Designing a minibinder against glutathione-specific gamma-glutamylcyclotransferase

The target is glutathione-specific gamma-glutamylcyclotransferase from Myxococcota.

Target sequence: MWIFGYGSLIWRPDFPFTEKRVAVLHDWERRFYQASPDHRGTPAAPGRVVTLLQAPGEAVWGMAYKPQPEVLETILYDLDVREQAGYEHHRVVVDWMEDGEHVGTIEDVLVYVAGPNNPNFIGEAPYEDMAAHILRSRGPSGDNIEYLLKLAESLKEMGAFDEHVLTLAEIARKKILS

Starting binder sequence: SLSDEELIELATRQGDEIQRLSAKGERDLALKSSFFKTTLSVFKNSENPELIAVAHEAVGKVIQY

This is the structural model for those sequences.
Amino acid sequence: MWIFGYGSLIWRPDFPFTEKRVAVLHDWERRFYQASPDHRGTPAAPGRVVTLLQAPGEAVWGMAYKPQPEVLETILYDLDVREQAGYEHHRVVVDWMEDGEHVGTIEDVLVYVAGPNNPNFIGEAPYEDMAAHILRSRGPSGDNIEYLLKLAESLKEMGAFDEHVLTLAEIARKKILS
Amino acid sequence: SLSDEELIELATRQGDEIQRLSAKGERDLALKSSFFKTTLSVFKNSENPELIAVAHEAVGKVIQY
């Protein structure tokens, strides 16, 4: 079983793994619609990070990881606790990509999302407001702007075009320079 | 073998240290491996709800999807 990373897991896989592959998850979209009270913000001033929403015809580029067996077991045991906290898990199939080309599939992949009913789901706002929110938020995992810019950089390096992330990053960069 | 109190303290300290190092861009593979062994031991062998909750909180500090 593999784990699909679509946020900070792409550049900061903070668990031991044996393999990683650039992967595409079809019929989903990535959106900065989740509050981060514990990583990229605080409970009093939560940050804004990505979640996934089902979106037929859309695609999400990310990183699939094959965790070491002990890590995978820990994640699987933790599943029931995460679901009580309002997170969803899905078993999905992803396209494995190499040098921008589809070379195969990975059929046993786990993805975690904060769906619209999750307590940390904050949903859409104007891009200017989301960018301003990200620029002012800081948490124990680092500044929220570092998250946005690293995500945009990582997606570009893997050959992905994510309009939502790129647009948000462009607006945020302009605000930094002004 | 560690007591429940010792496992709670160890898992909390390991998770906090991993999060602190990760925020600085630093990695400690031995610490990460030990952390996942500790949390897995809690999940597999404990029926103590408080210890399971501490292990879950610690895993949440380390893994961000």

All structures here are computed models of the binder with its target, so every binding outcome is a prediction rather than a measurement.

1. Lys37Leu + Tyr65Phe leaves computed binding about level with the starting binder, which remains the reference. Leu37, in the binder's second helix, rests against target Glu70 as the lysine does. At the C-terminus, Phe65 keeps the backbone hydrogen bonds to target Tyr6 and Gly7 and still nestles among target Ile3, Tyr6 and Tyr112, though it loses Leu9. The binder tyrosine's hydroxyl therefore looks dispensable.

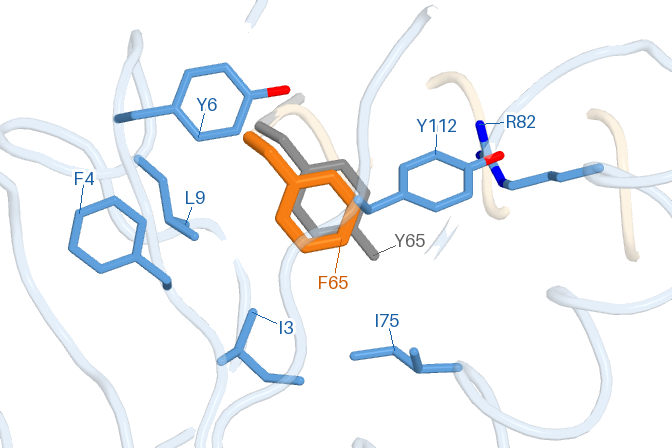
Tyr65Phe, with the old side chain in gray, the new one in orange, and target residues including Ile3, Tyr6, Leu9 and Tyr112 in blue. In every panel, a dashed line is a polar contact in that particular model; the discussion ignores those that don't recur across predictions.

2. Lys61His + Tyr65Ser is predicted to bind far more weakly, and no reliable bound arrangement emerges. In the reference, Lys61 of the third helix only grazes target His39, while Tyr65 sits among largely hydrophobic side chains. Trading that ring for a small polar group is the likelier cause.

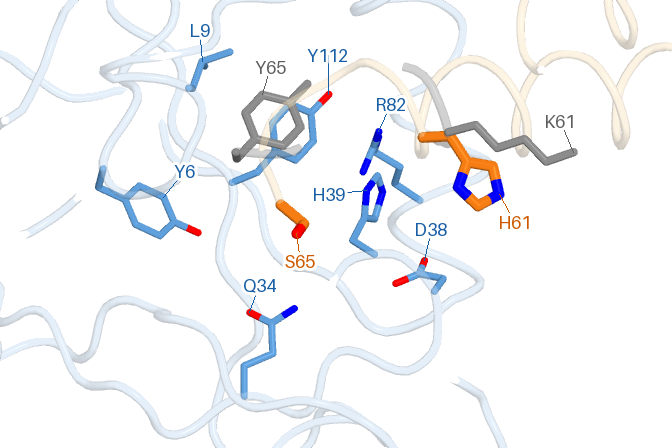
Lys61His + Tyr65Ser overlaid on the reference pose, with target Tyr6, Leu9, His39 and Tyr112.

3. With Phe43Ala + Tyr65Asn, computed binding goes down sharply and the binder's placement becomes uncertain. Two rings disappear together: the terminal one, and that of Phe43, which normally reaches from the second helix to target Thr74, Tyr77 and Asp78. Either loss could be responsible.

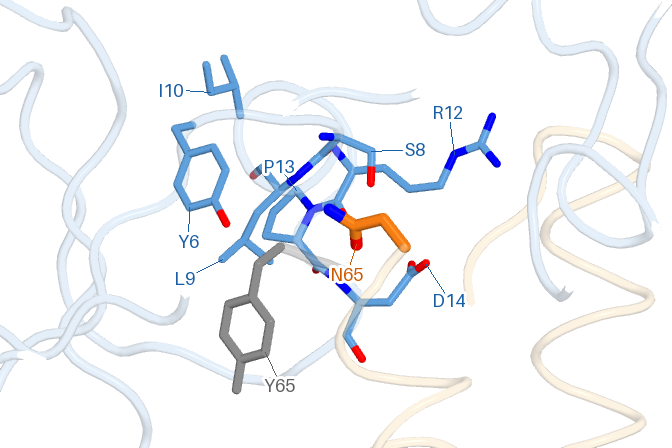
Tyr65Asn superimposed on the reference pose, near target Tyr6, Ser8 and Leu9.

4. Phe36Ser + Lys44Tyr is expected to be a much weaker binder, with no dependable complex to inspect. Both positions lie on the second helix. In the reference, Phe36 covers a mostly nonpolar patch formed by target Phe15, Pro16, Val71 and Thr74, and Lys44 makes a salt bridge with target Glu73. Serine is probably too small and polar for the patch, and tyrosine cannot supply the charge.

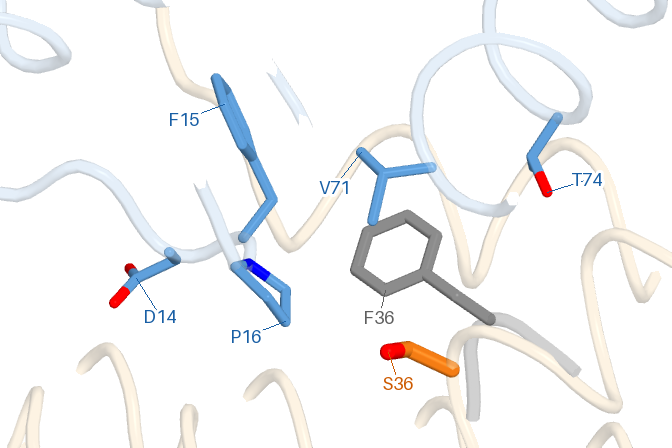
Phe36Ser placed on the reference pose, with target Phe15, Pro16, Val71 and Thr74.

5. Gln19Leu + Phe43Tyr sends computed binding far down, leaving no convincing fit. Gln19, in the first helix, ordinarily leans on target Pro140. Leucine removes its polar amide, while tyrosine adds a hydroxyl that may be hard to accommodate against the target helix. The two effects cannot be separated.

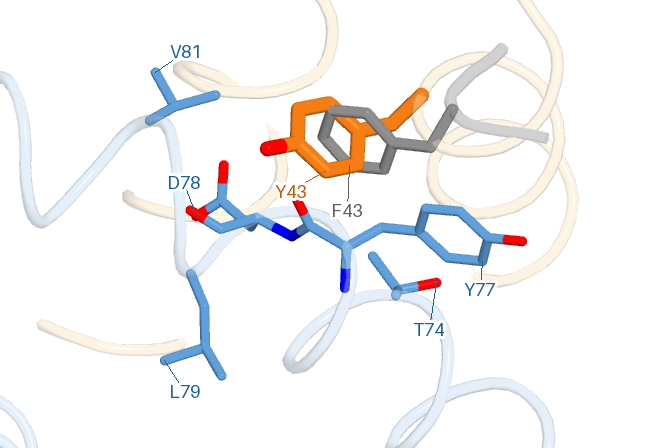
Phe43Tyr overlaid on the reference pose, beside target Thr74, Tyr77 and Asp78.

6. Gln19Gly + Lys37Arg is predicted to bind much more weakly and cannot be positioned with confidence. Arginine preserves the positive charge near target Glu70, so suspicion falls on glycine, which removes the side chain touching target Pro140 and tends to destabilize helices.

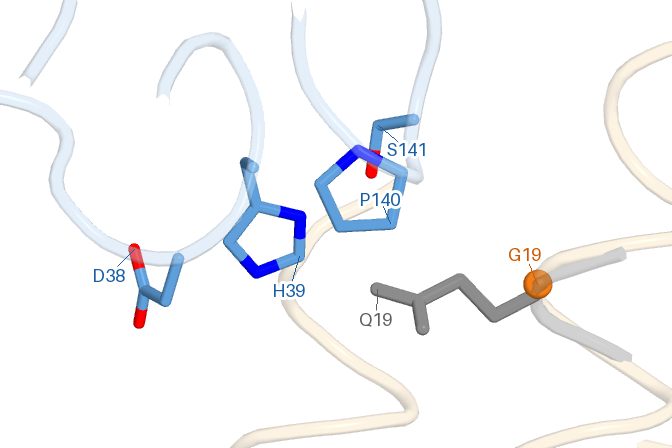
Gln19Gly mapped onto the reference pose, with target His39, Pro140 and Ser141.

7. For Ser22Arg + Tyr65Trp, computed binding goes down steeply, and the modelled arrangement is unreliable. In the reference, Ser22 of the first helix hydrogen bonds to target Asp14 and has a backbone hydrogen bond with target Arg12. Arginine may be too long for that close approach, and tryptophan may be too bulky for a site that accepts tyrosine or phenylalanine.

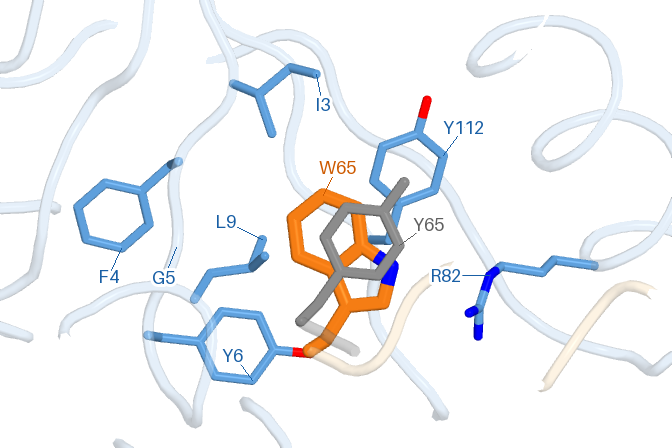
Tyr65Trp among target Ile3, Tyr6, Leu9 and Tyr112.

8. Lys32Gln + Gln64His is predicted to bind far more tightly and becomes the reference. Gln32, in the second helix, gives up the salt bridge to target Asp14 but still lies against Asp14 and Pro16 and now reaches target Phe15. In the tail, His64 keeps its packing and hydrogen bond with target His39 and its backbone bond to target Leu9, while losing the one to target Ser8. Elsewhere, binder Ile18 meets target Asp14 and binder Arg27 bonds to the backbone of target Phe15, although binder Ala23 and Tyr65 lose touch with target Ser141 and Leu9, respectively. A closer fit around the target's Asp14 to Pro16 loop may explain the gain, but neither mutation can be credited alone.

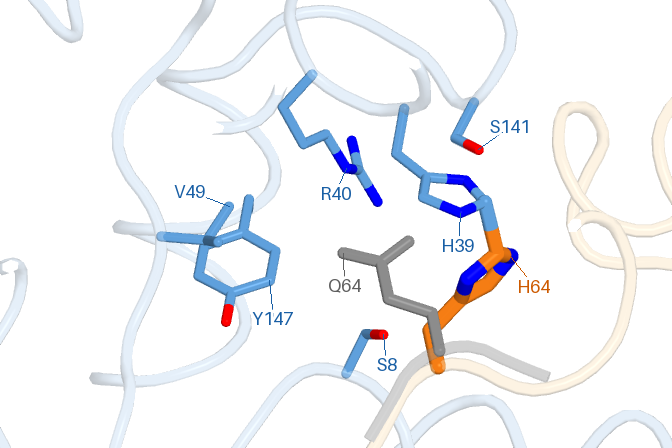
Gln64His with target Ser8, His39, Arg40 and Ser141.

9. Thr38Ile + Phe43Leu makes little difference to computed binding and is not kept. Neither residue at binder position 38 engages the target steadily. Leu43 holds on to target Tyr77 but not Thr74 or Asp78, while binder Val59 picks up target Thr74, perhaps compensating for the smaller side chain.

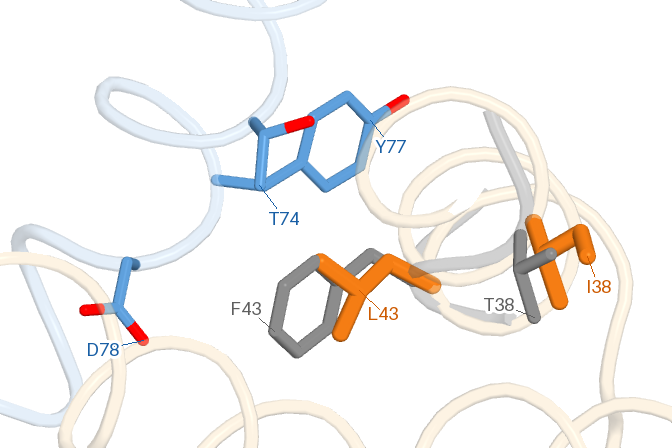
Thr38Ile + Phe43Leu with target Thr74, Tyr77 and Asp78.

10. Phe36Leu + Lys44Glu is expected to be a far weaker binder. Leu36 still touches target Phe15, Val71 and Thr74 but misses Pro16. Glu44 replaces the salt bridge with a like charge beside target Glu73, and binder Ile18, Ser22 and Arg27 all lose contacts with the target loop. Repulsion and poorer coverage of the patch plausibly both contribute.

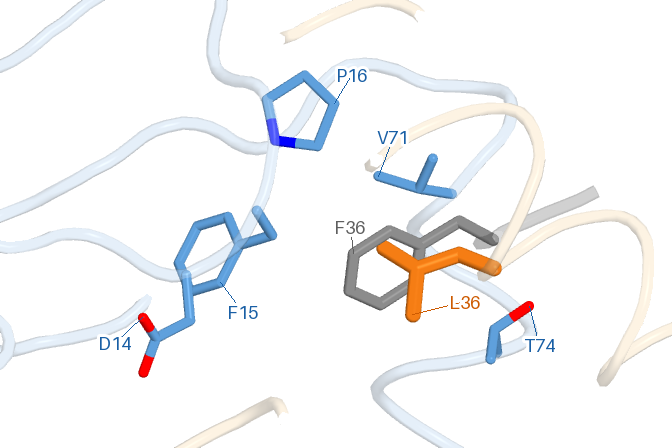
Phe36Leu against target Phe15, Pro16, Val71 and Thr74.

11. With Phe43Leu + Gly60His, computed binding is essentially unchanged, so the reference stands. His60, in the third helix, retains the backbone hydrogen bond to target His39, adds a hydrogen bond to target Asp78 and lies against Asp78 and Arg82. Leu43 again reaches only target Tyr77, and the binder's tail loses backbone bonds to target Tyr6 and Leu9. These gains and losses may cancel.

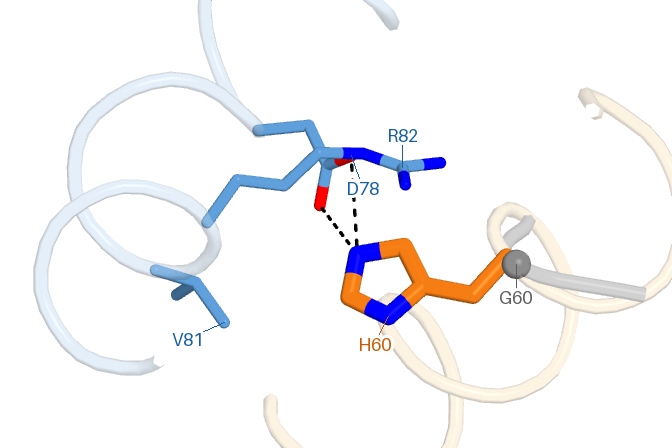
Gly60His beside target Asp78, Val81 and Arg82.

12. Ser33Tyr + His56Gly is predicted to bind about as tightly as the reference and is set aside. In the second helix, Tyr33 turns a glancing approach into packing against target Pro16 and Gln68, with a hydrogen bond to the latter. In the third, Gly56 gives up the histidine's hydrogen bond to target Asp78 and its packing with Val81 and Arg82. One change may be paying for the other.

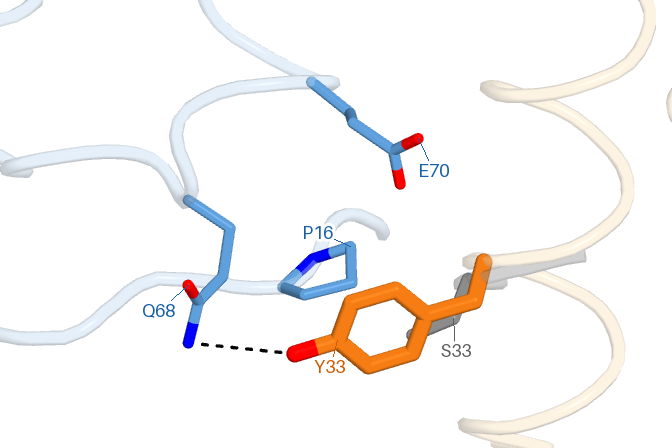
Ser33Tyr with target Pro16, Gln68 and Glu70.

13. Arg27Glu + Gln32His makes computed binding go down. Arg27, in the loop after the binder's first helix, donates hydrogen bonds to the backbone of target Pro13 and Phe15. Glutamate's side chain cannot do that and finds no lasting contact. His32 keeps target Asp14 but loses Phe15 and Pro16, so both mutations appear to loosen the hold on the same loop.

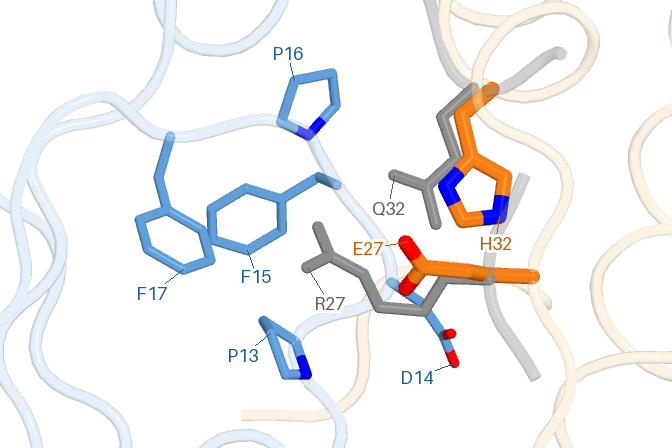
Arg27Glu + Gln32His along target Pro13 through Phe17.

14. Phe36Met + Lys61Arg is predicted to bind much more weakly. Arg61 only brushes target His39, as the lysine does. Met36 keeps target Phe15, Val71 and Thr74 and gains a backbone hydrogen bond with Thr74, but loses Pro16, and binder Leu40 parts from target Glu70. Since leucine at position 36 also misses Pro16, the broad aromatic ring seems necessary to span this patch.

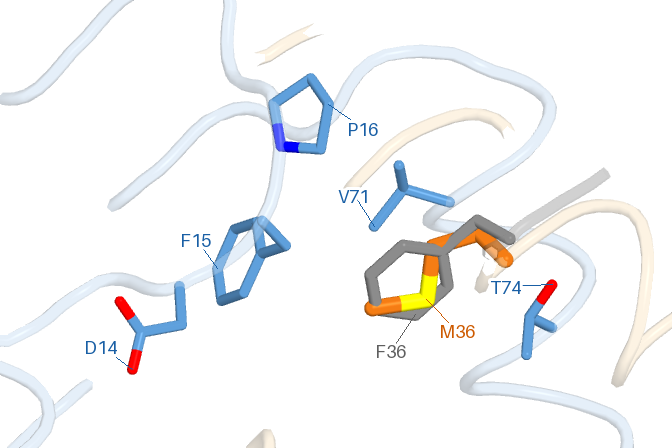
Phe36Met with target Phe15, Pro16, Val71 and Thr74.

15. Glu26Arg + Tyr65Leu takes computed binding far down, with no trustworthy bound structure. Binder Glu26 sits in a loop without a regular target partner, which points toward position 65, although the charge reversal could matter. Hydrophobicity without a flat ring may be insufficient among target Ile3, Tyr6 and Tyr112.

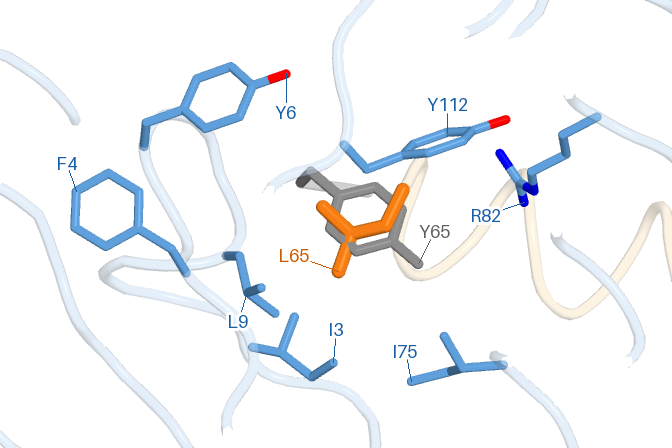
Tyr65Leu overlaid on the reference pose, among target Ile3, Tyr6, Leu9 and Tyr112.

16. Lys24Asn + Gly60His is expected to be a stronger binder and becomes the reference. Position 24, in the first helix, has no persistent target contact before or after. His60 again hydrogen bonds to target Asp78 and rests on Arg82, while binder Ile63 gains a backbone hydrogen bond with that arginine. His64 loses its backbone bond to target Leu9, but unlike in variant 11, Phe43 is present and Tyr65 keeps its hold on target Tyr6. The added histidine is the likelier source of the gain, though it is never tested alone.

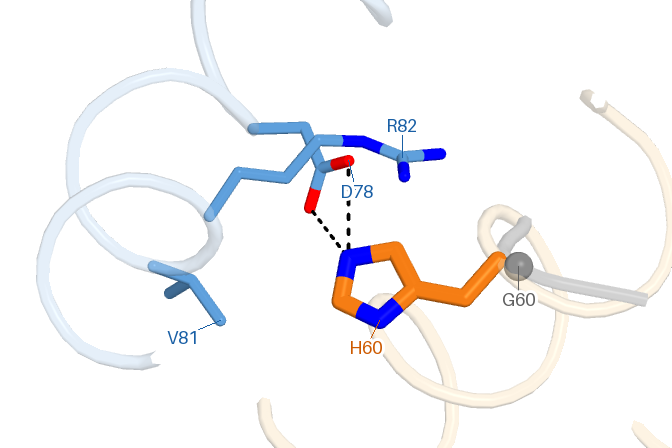
Gly60His with target Asp78, Val81 and Arg82.

17. Leu29Ile + Phe43Val is predicted to bind far more weakly, and its position on the target is unresolved. In the reference, Leu29 only skims target Pro16, whereas Phe43 lies against target Thr74 and Tyr77. Valine may be too short to reach where leucine still can, and two beta-branched residues may also strain the second helix.

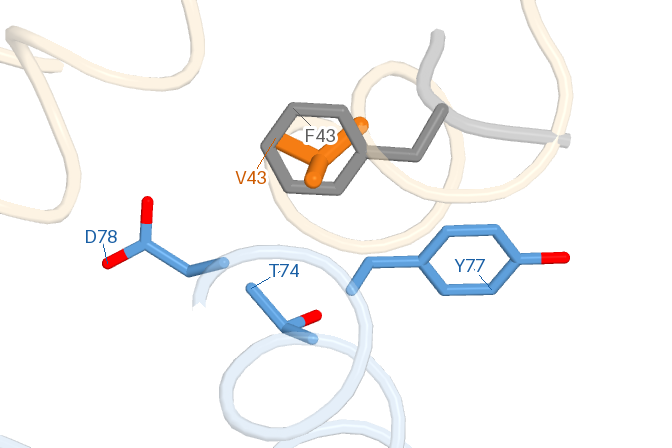
Phe43Val superimposed on the reference pose, with target Thr74, Tyr77 and Asp78.

The best design overall is variant 16, which carries Lys24Asn + Lys32Gln + Gly60His + Gln64His and is predicted to bind far more tightly than the starting binder, with a confidently modelled interface.

Final binder sequence: SLSDEELIELATRQGDEIQRLSANGERDLALQSSFFKTTLSVFKNSENPELIAVAHEAVHKVIHY

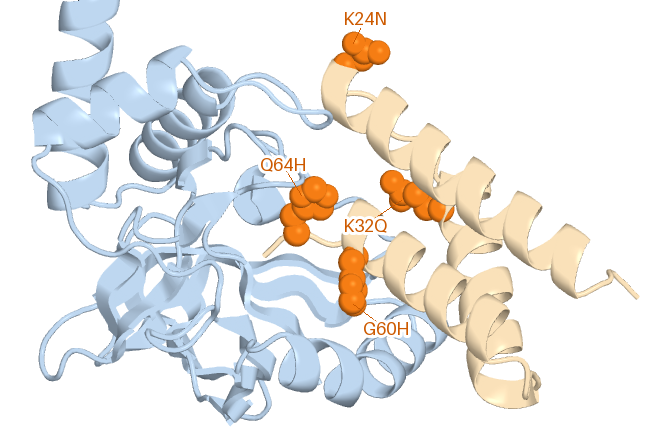
The whole final complex, with the target in pale blue, the binder in pale orange and the side chains that differ from the start as orange spheres.

The predictions favor a binder with two aromatic anchors: Phe36 across target Phe15, Pro16, Val71 and Thr74, and tyrosine or phenylalanine at position 65, with its backbone paired to target Tyr6 and Gly7. Along the target helix, they favor phenylalanine or leucine at binder position 43 against Tyr77, a positive Lys44 opposite Glu73, and, with Phe43 retained, His60 reaching Asp78 and Arg82. The target's Arg12 to Pro16 loop appears best served by a small polar Ser22, a hydrogen bond donor such as Arg27 and a neutral Gln32. That glutamine is favored together with His64, which sits against target His39.

Because the mutations come in pairs, the individual preferences are inferences. With that caution, the predictions argue against serine, leucine or methionine at binder position 36; small polar residues, leucine or tryptophan at 65; alanine, valine or tyrosine at 43; glutamate at 27 or 44; and leucine or glycine in place of Gln19.